A lysine on a strand of the target, a PemK/MazF family toxin of a type II toxin-antitoxin system from Actinomycetes, offers both an amino group for hydrogen bonds and a long carbon stem for packing. Around it lie arginines, acids and aromatic rings.

Target sequence: MPRLSRRIRDLVTRAARPRRPRREPDVFGYAPRADGRPDPGEVVWAWVPFEEDDGRGKDRPVLLVGSRRAGGGERWLGLMLTSKDHDRDAAQEARQGRYWMDVGTGGWDRERRPSEVRLDRLLELEPAGIRREGAALDRATYDRVLAAARRHHALP

Starting design, a helical minibinder of 76 residues: MDVESLSDEEILRKFEEWRRRDVDTPEEKEFYSELLPAMVRIYIRNPRMRAEAEYNANLPAFQRELERERERRRRQ

That lysine is the target's K58, and all mutations are in the binder. Nothing here is measured: every structure and every change in binding is a computed prediction.

Q: Is the D22G/K29N variant a weaker or stronger partner for the target?

A: Much weaker, by prediction. In the binder's loop after helix 1, D22 forms salt bridges with target R60 and R88, while K29 in helix 2 pairs with target E52 and lies against F50. Both charges vanish, and no reliable pose emerges. Either loss could be responsible.

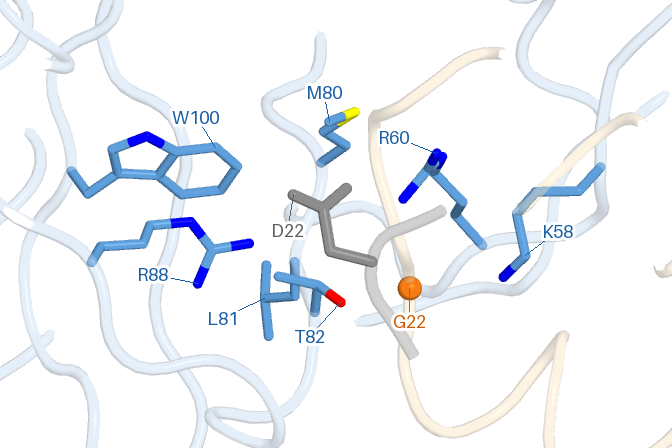
D22G overlaid on the earlier pose, with the old side chain gray, the new residue orange and target residues, including R60, T82 and R88, blue. Here and below, any dashes link polar atoms that lie close in one sampled model; only those that persist from model to model count as bonds in the text.

Q: Relative to the starting design, does E16K/S33Q bind more tightly or more loosely?

A: More loosely, as modelled. E16 in helix 1 pairs with target R110, which lysine might repel, and glutamine adds bulk where S33 meets target R56. With the variant's placement uncertain, both explanations remain guesses.

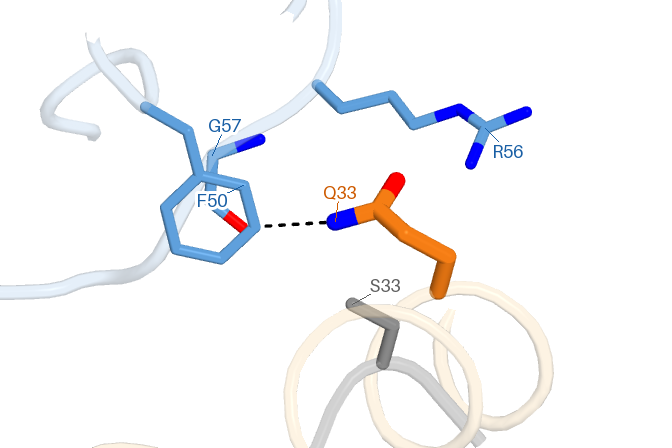
S33Q beside target F50, R56 and G57.

Q: Does K29L/E30Y weaken or strengthen the binder's grip?

A: It greatly weakens the predicted grip, leaving no convincing pose. Leucine cannot replace the salt bridge from K29 to target E52. E30 only grazes target R56, but tyrosine there removes a complementary charge too.

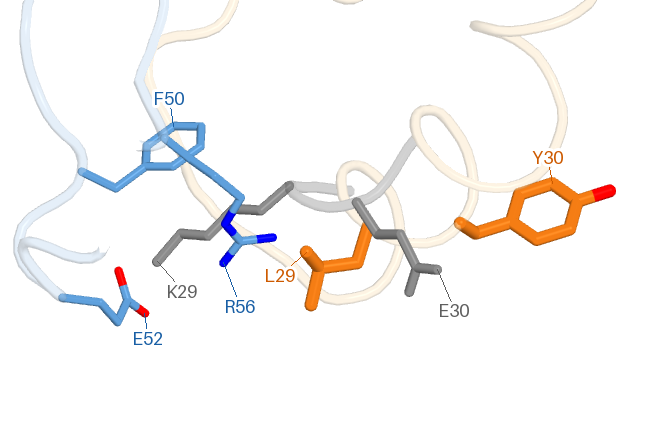
K29L/E30Y overlaid on the earlier pose, near target F50, E52 and R56.

Q: Does L59D make a weaker or stronger partner?

A: A far weaker one is predicted. The binder's loop residue L59 rests against the target's D59. Aspartate would set acid against acid, which probably explains why the complex no longer settles.

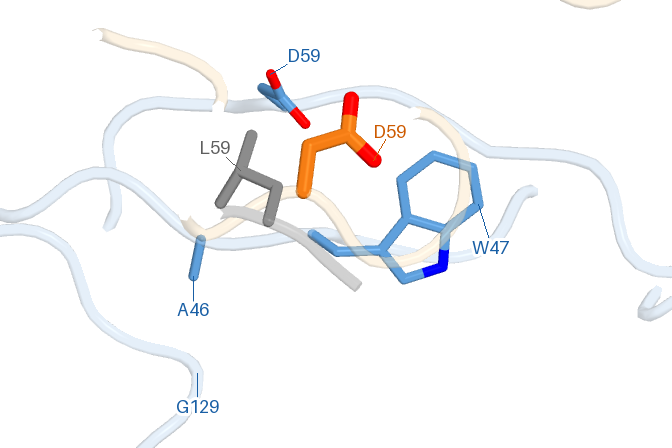
L59D overlaid on the earlier pose, near target W47 and D59.

Q: Is D22N/Y32I a tighter or looser binder?

A: Far looser in the prediction, with no dependable pose. Asparagine keeps the shape of D22 but lacks the charge that suits target R60 and R88. Isoleucine also removes the helix 2 ring lying on target K58, so we cannot blame charge alone.

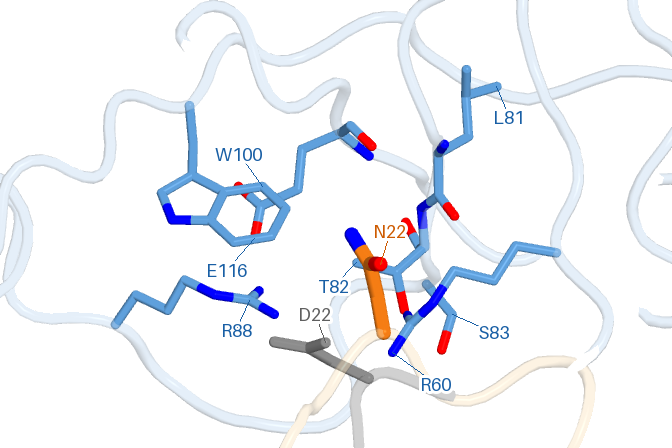
D22N overlaid on the earlier pose, near target R60, T82 and R88.

Q: Would you expect R21L to weaken or strengthen the grip?

A: It sharply weakens the computed grip. R21, in the loop, hydrogen-bonds to target H86 and, through its backbone, to target K58. Leucine's side chain cannot hydrogen-bond, a plausible cost, though there is no trustworthy pose to check.

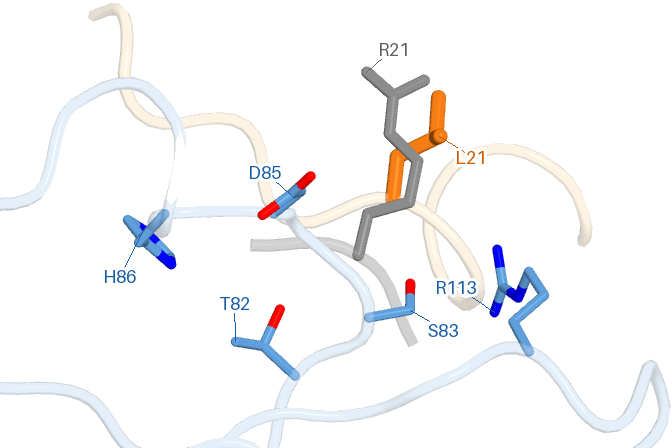
R21L beside target D85, H86 and R113.

Q: Is R21A/E28K a weaker or stronger partner?

A: Much weaker, the prediction says, and its placement is unresolved. Alanine gives up the reach of R21 toward target H86. E28 in helix 2 has no lasting contact, but reversing its charge may be unwelcome near so many target arginines.

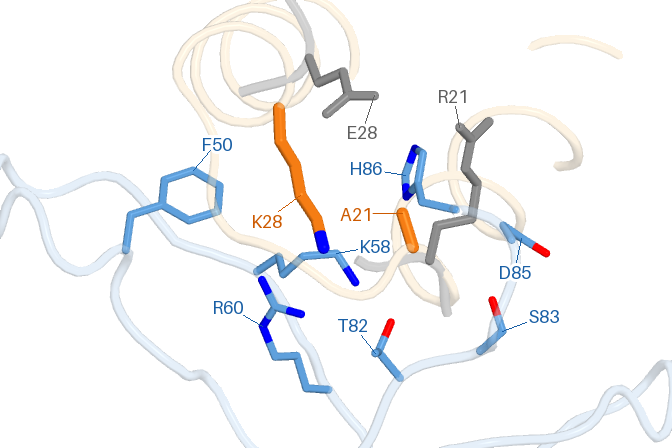
R21A/E28K overlaid on the earlier pose, near target K58, R60 and H86.

Q: Against the best design so far, is E17A/E28D tighter or looser?

A: Far looser, as computed, with no clear pose. E17 in helix 1 merely brushes target R113, and E28, which lacks a regular partner, keeps its charge. The contacts do not explain so large a loss.

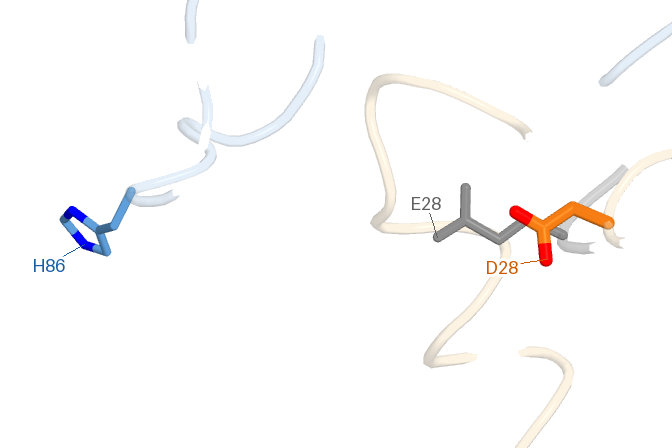
E28D beside target H86.

Q: Does R19M loosen or strengthen the binder's hold?

A: It loosens the predicted hold and leaves the pose in doubt. R19 in helix 1 bonds to target K58 through its backbone, which methionine also has. Perhaps the arginine side chain helps position that backbone.

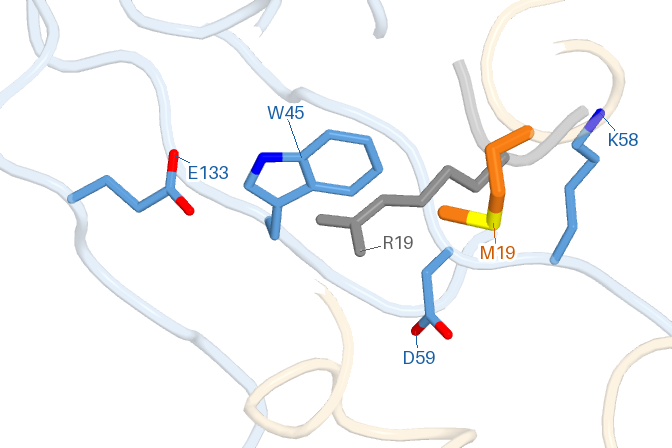
R19M beside target W45, K58, D59 and E133.

Q: Does R21F/D22Y give the target a weaker or stronger partner?

A: A much weaker one, as modelled. Bulky rings replace the loop side chains that engage target H86, R60 and R88, and no credible pose remains. Lost polar contacts and crowding could both contribute.

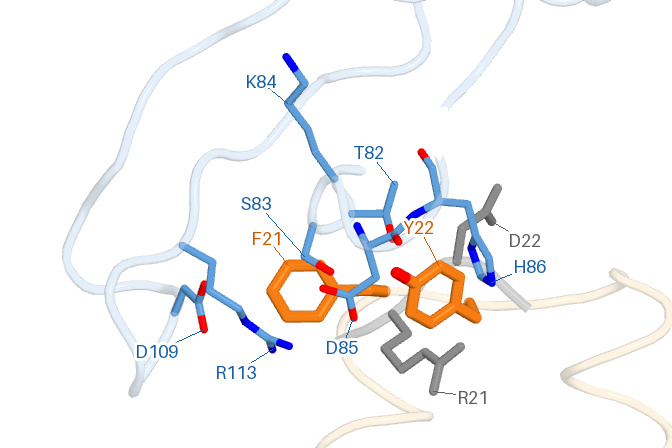
R21F/D22Y overlaid on the earlier pose, near target T82, D85 and H86.

Q: Is S33R/Y55R a tighter or looser binder?

A: Far looser by prediction, without a settled pose. S33R puts a positive charge beside target R56. Y55R removes the helix 4 tyrosine that hydrogen-bonds to target W45 and E133. We cannot separate their effects.

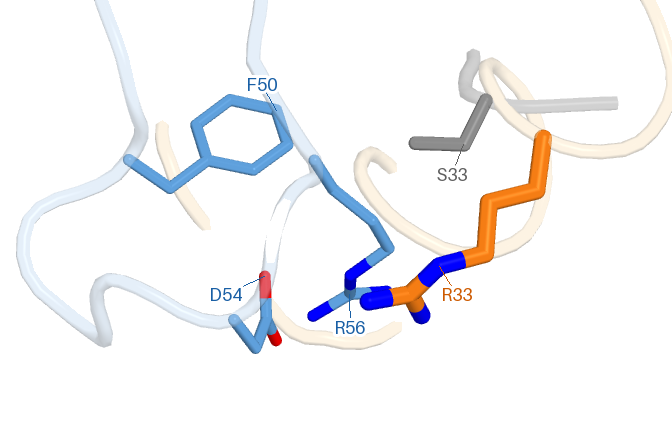
S33R overlaid on the earlier pose, near target F50, D54 and R56.

Q: Can you say whether R21W weakens or strengthens the grip?

A: It weakens the modelled grip, though less than leucine does. Tryptophan only skims target K58 and R113, and the hydrogen bonds R21 made to target K58 and H86 are gone. Binder Y55 loses its bond to target W45. New packing, of binder Y55 on target R110 and binder N58 on target R131, apparently cannot compensate.

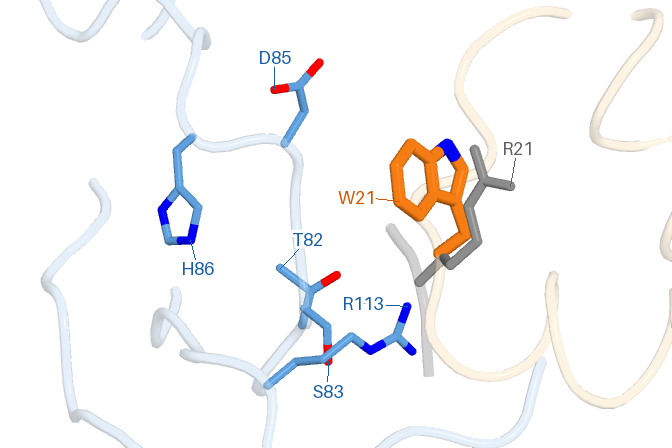
R21W beside target D85, H86 and R113.

Q: Is P37A/Y43L a weaker or stronger partner?

A: Stronger, by prediction, and both mutations are carried forward. Neither helix 2 position holds the target, before or after. Yet binder R20, D22 and V23 gain hydrogen bonds to target R113, T82 and R60 respectively, while binder E16 loses its salt bridge to target R110 and binder Y55 its bond to target W45. Replacing proline may steady the helix, but Y43L could matter as much.

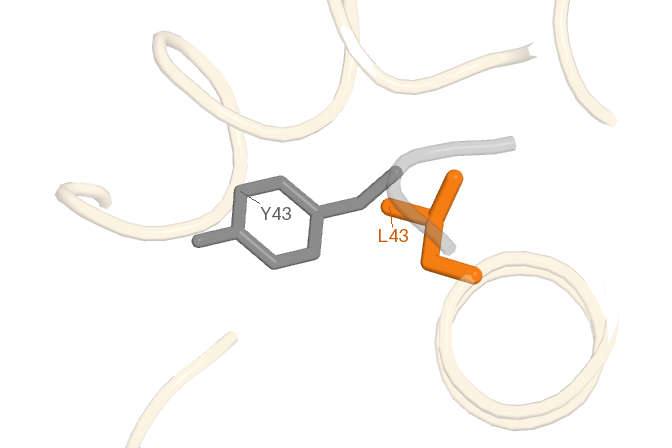
Y43L, with no target residue near enough to draw.

Q: Relative to this new best design, is D22R/E30F tighter or looser?

A: Far looser, as computed, with no reliable placement. D22R brings a positive charge to target R60 and R88, and E30F removes the salt bridge that E30 now makes with target R56. Both plausibly spoil the match between binder acids and target arginines.

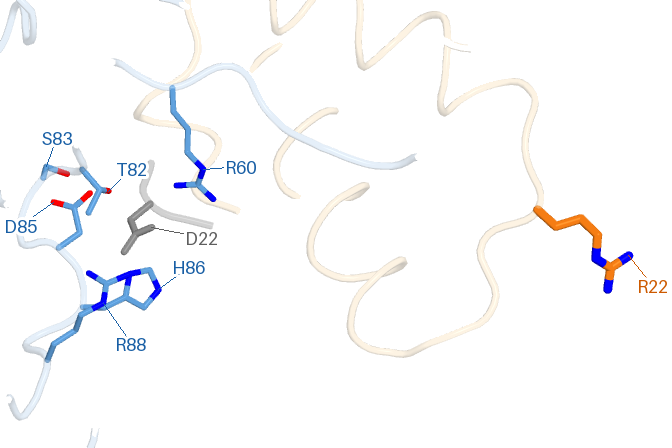
D22R overlaid on the earlier pose, near target R60, H86 and R88.

Q: Does I44M weaken or strengthen the grip?

A: Neither: the predicted grip is essentially unchanged, and I44 stays. One hydrophobic side chain replaces another in helix 2, and neither engages the target. Binder D22 gains packing against target D85, without evident benefit.

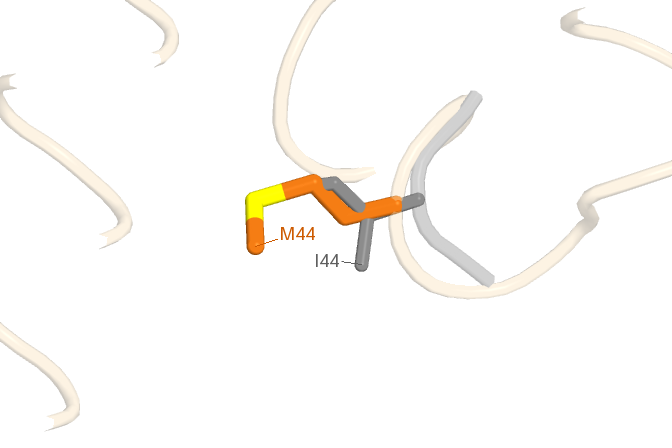
I44M, with the old binder overlaid on the new pose and no target residue near enough to draw.

Q: Does M1Q/M39A make a weaker or stronger partner?

A: A stronger one is predicted, so both mutations are kept. The binder's first residue and position 39 in helix 2 have no lasting target contact in either form. Binder D22 gains packing on target D85, but it does so with I44M too, so the contacts leave this gain unexplained.

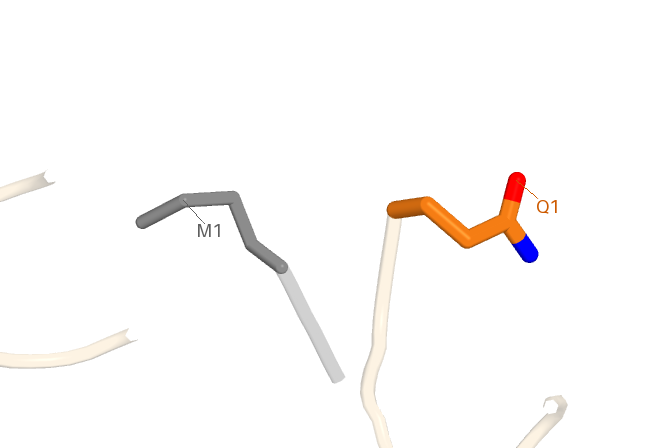
M1Q, with no target residue close enough to show.

Q: Against the best design so far, is N56L tighter or looser?

A: Far tighter, as modelled, and it is carried forward. Neither side chain at this helix 4 position holds the target. Nearby, binder P60 now packs against target R131 and binder Q63 hydrogen-bonds to it, while binder Y55 gives up its packing there and its bond to target E133. Binder E16 regains target R110. Leucine favors helices and hydrophobic packing, so it may help arrange helices 4 and 5.

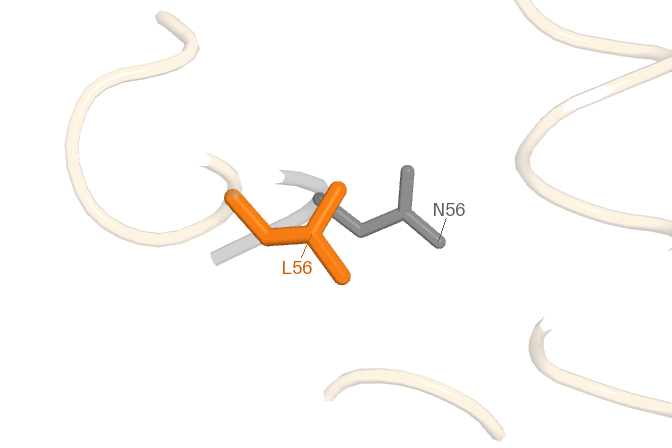
N56L, with no target residue within drawing range.

Q: Would Y32W weaken or strengthen the grip?

A: It weakens the predicted grip, so Y32 stays. Tryptophan still lies on target K58 and adds a hydrogen bond to the backbone of target G57, but the binder shifts. Its W18 gains a backbone bond to target K58, and its D22 bonds to target S83 while losing H86 and the R88 salt bridge. The larger ring seems to cost more at the loop than it earns locally.

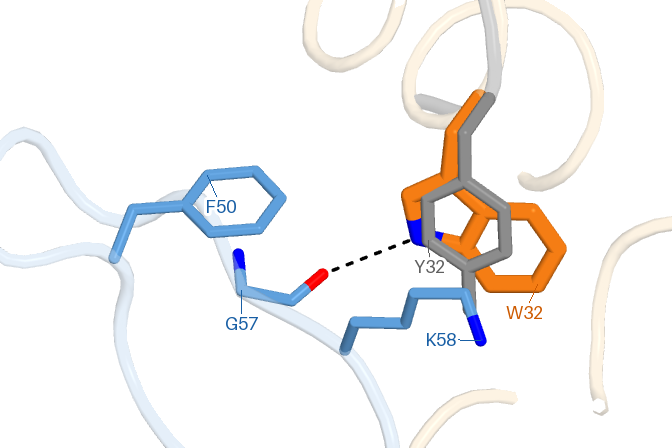
Y32W near target F50, G57 and K58, with the old binder overlaid on the new pose.

The best design overall carries M1Q/P37A/M39A/Y43L/N56L. It is predicted to bind far better than the start, with a confidently modelled interface.

Final sequence: QDVESLSDEEILRKFEEWRRRDVDTPEEKEFYSELLAAAVRILIRNPRMRAEAEYLANLPAFQRELERERERRRRQ

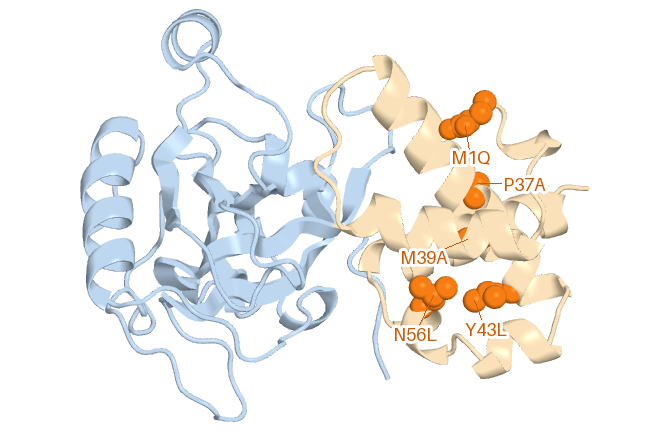
The whole final complex, with the target pale blue, the binder pale orange and the side chains that differ from the start as orange spheres.

So what does this target want? The predictions favor acids facing its arginines: binder D22 at target R60 and R88, D24 at R88, E30 at R56 and, more dispensably, E16 at R110. Every variant that replaces D22 fares far worse, although each carries a second mutation. They also favor arginine at binder positions 19 and 21, whose backbones bond to target K58, with binder V23 and Y32 packed against that lysine and binder K29 reaching target F50 and E52. Further along, binder N58, P60 and Q63 gather around target R131.

The predictions argue against hydrophobic replacements at binder positions 19 and 21, an acid at 59 and tryptophan at 32. All the predicted gains come from positions without steady target contact, which suggests keeping the contact side chains and adjusting the scaffold that presents them.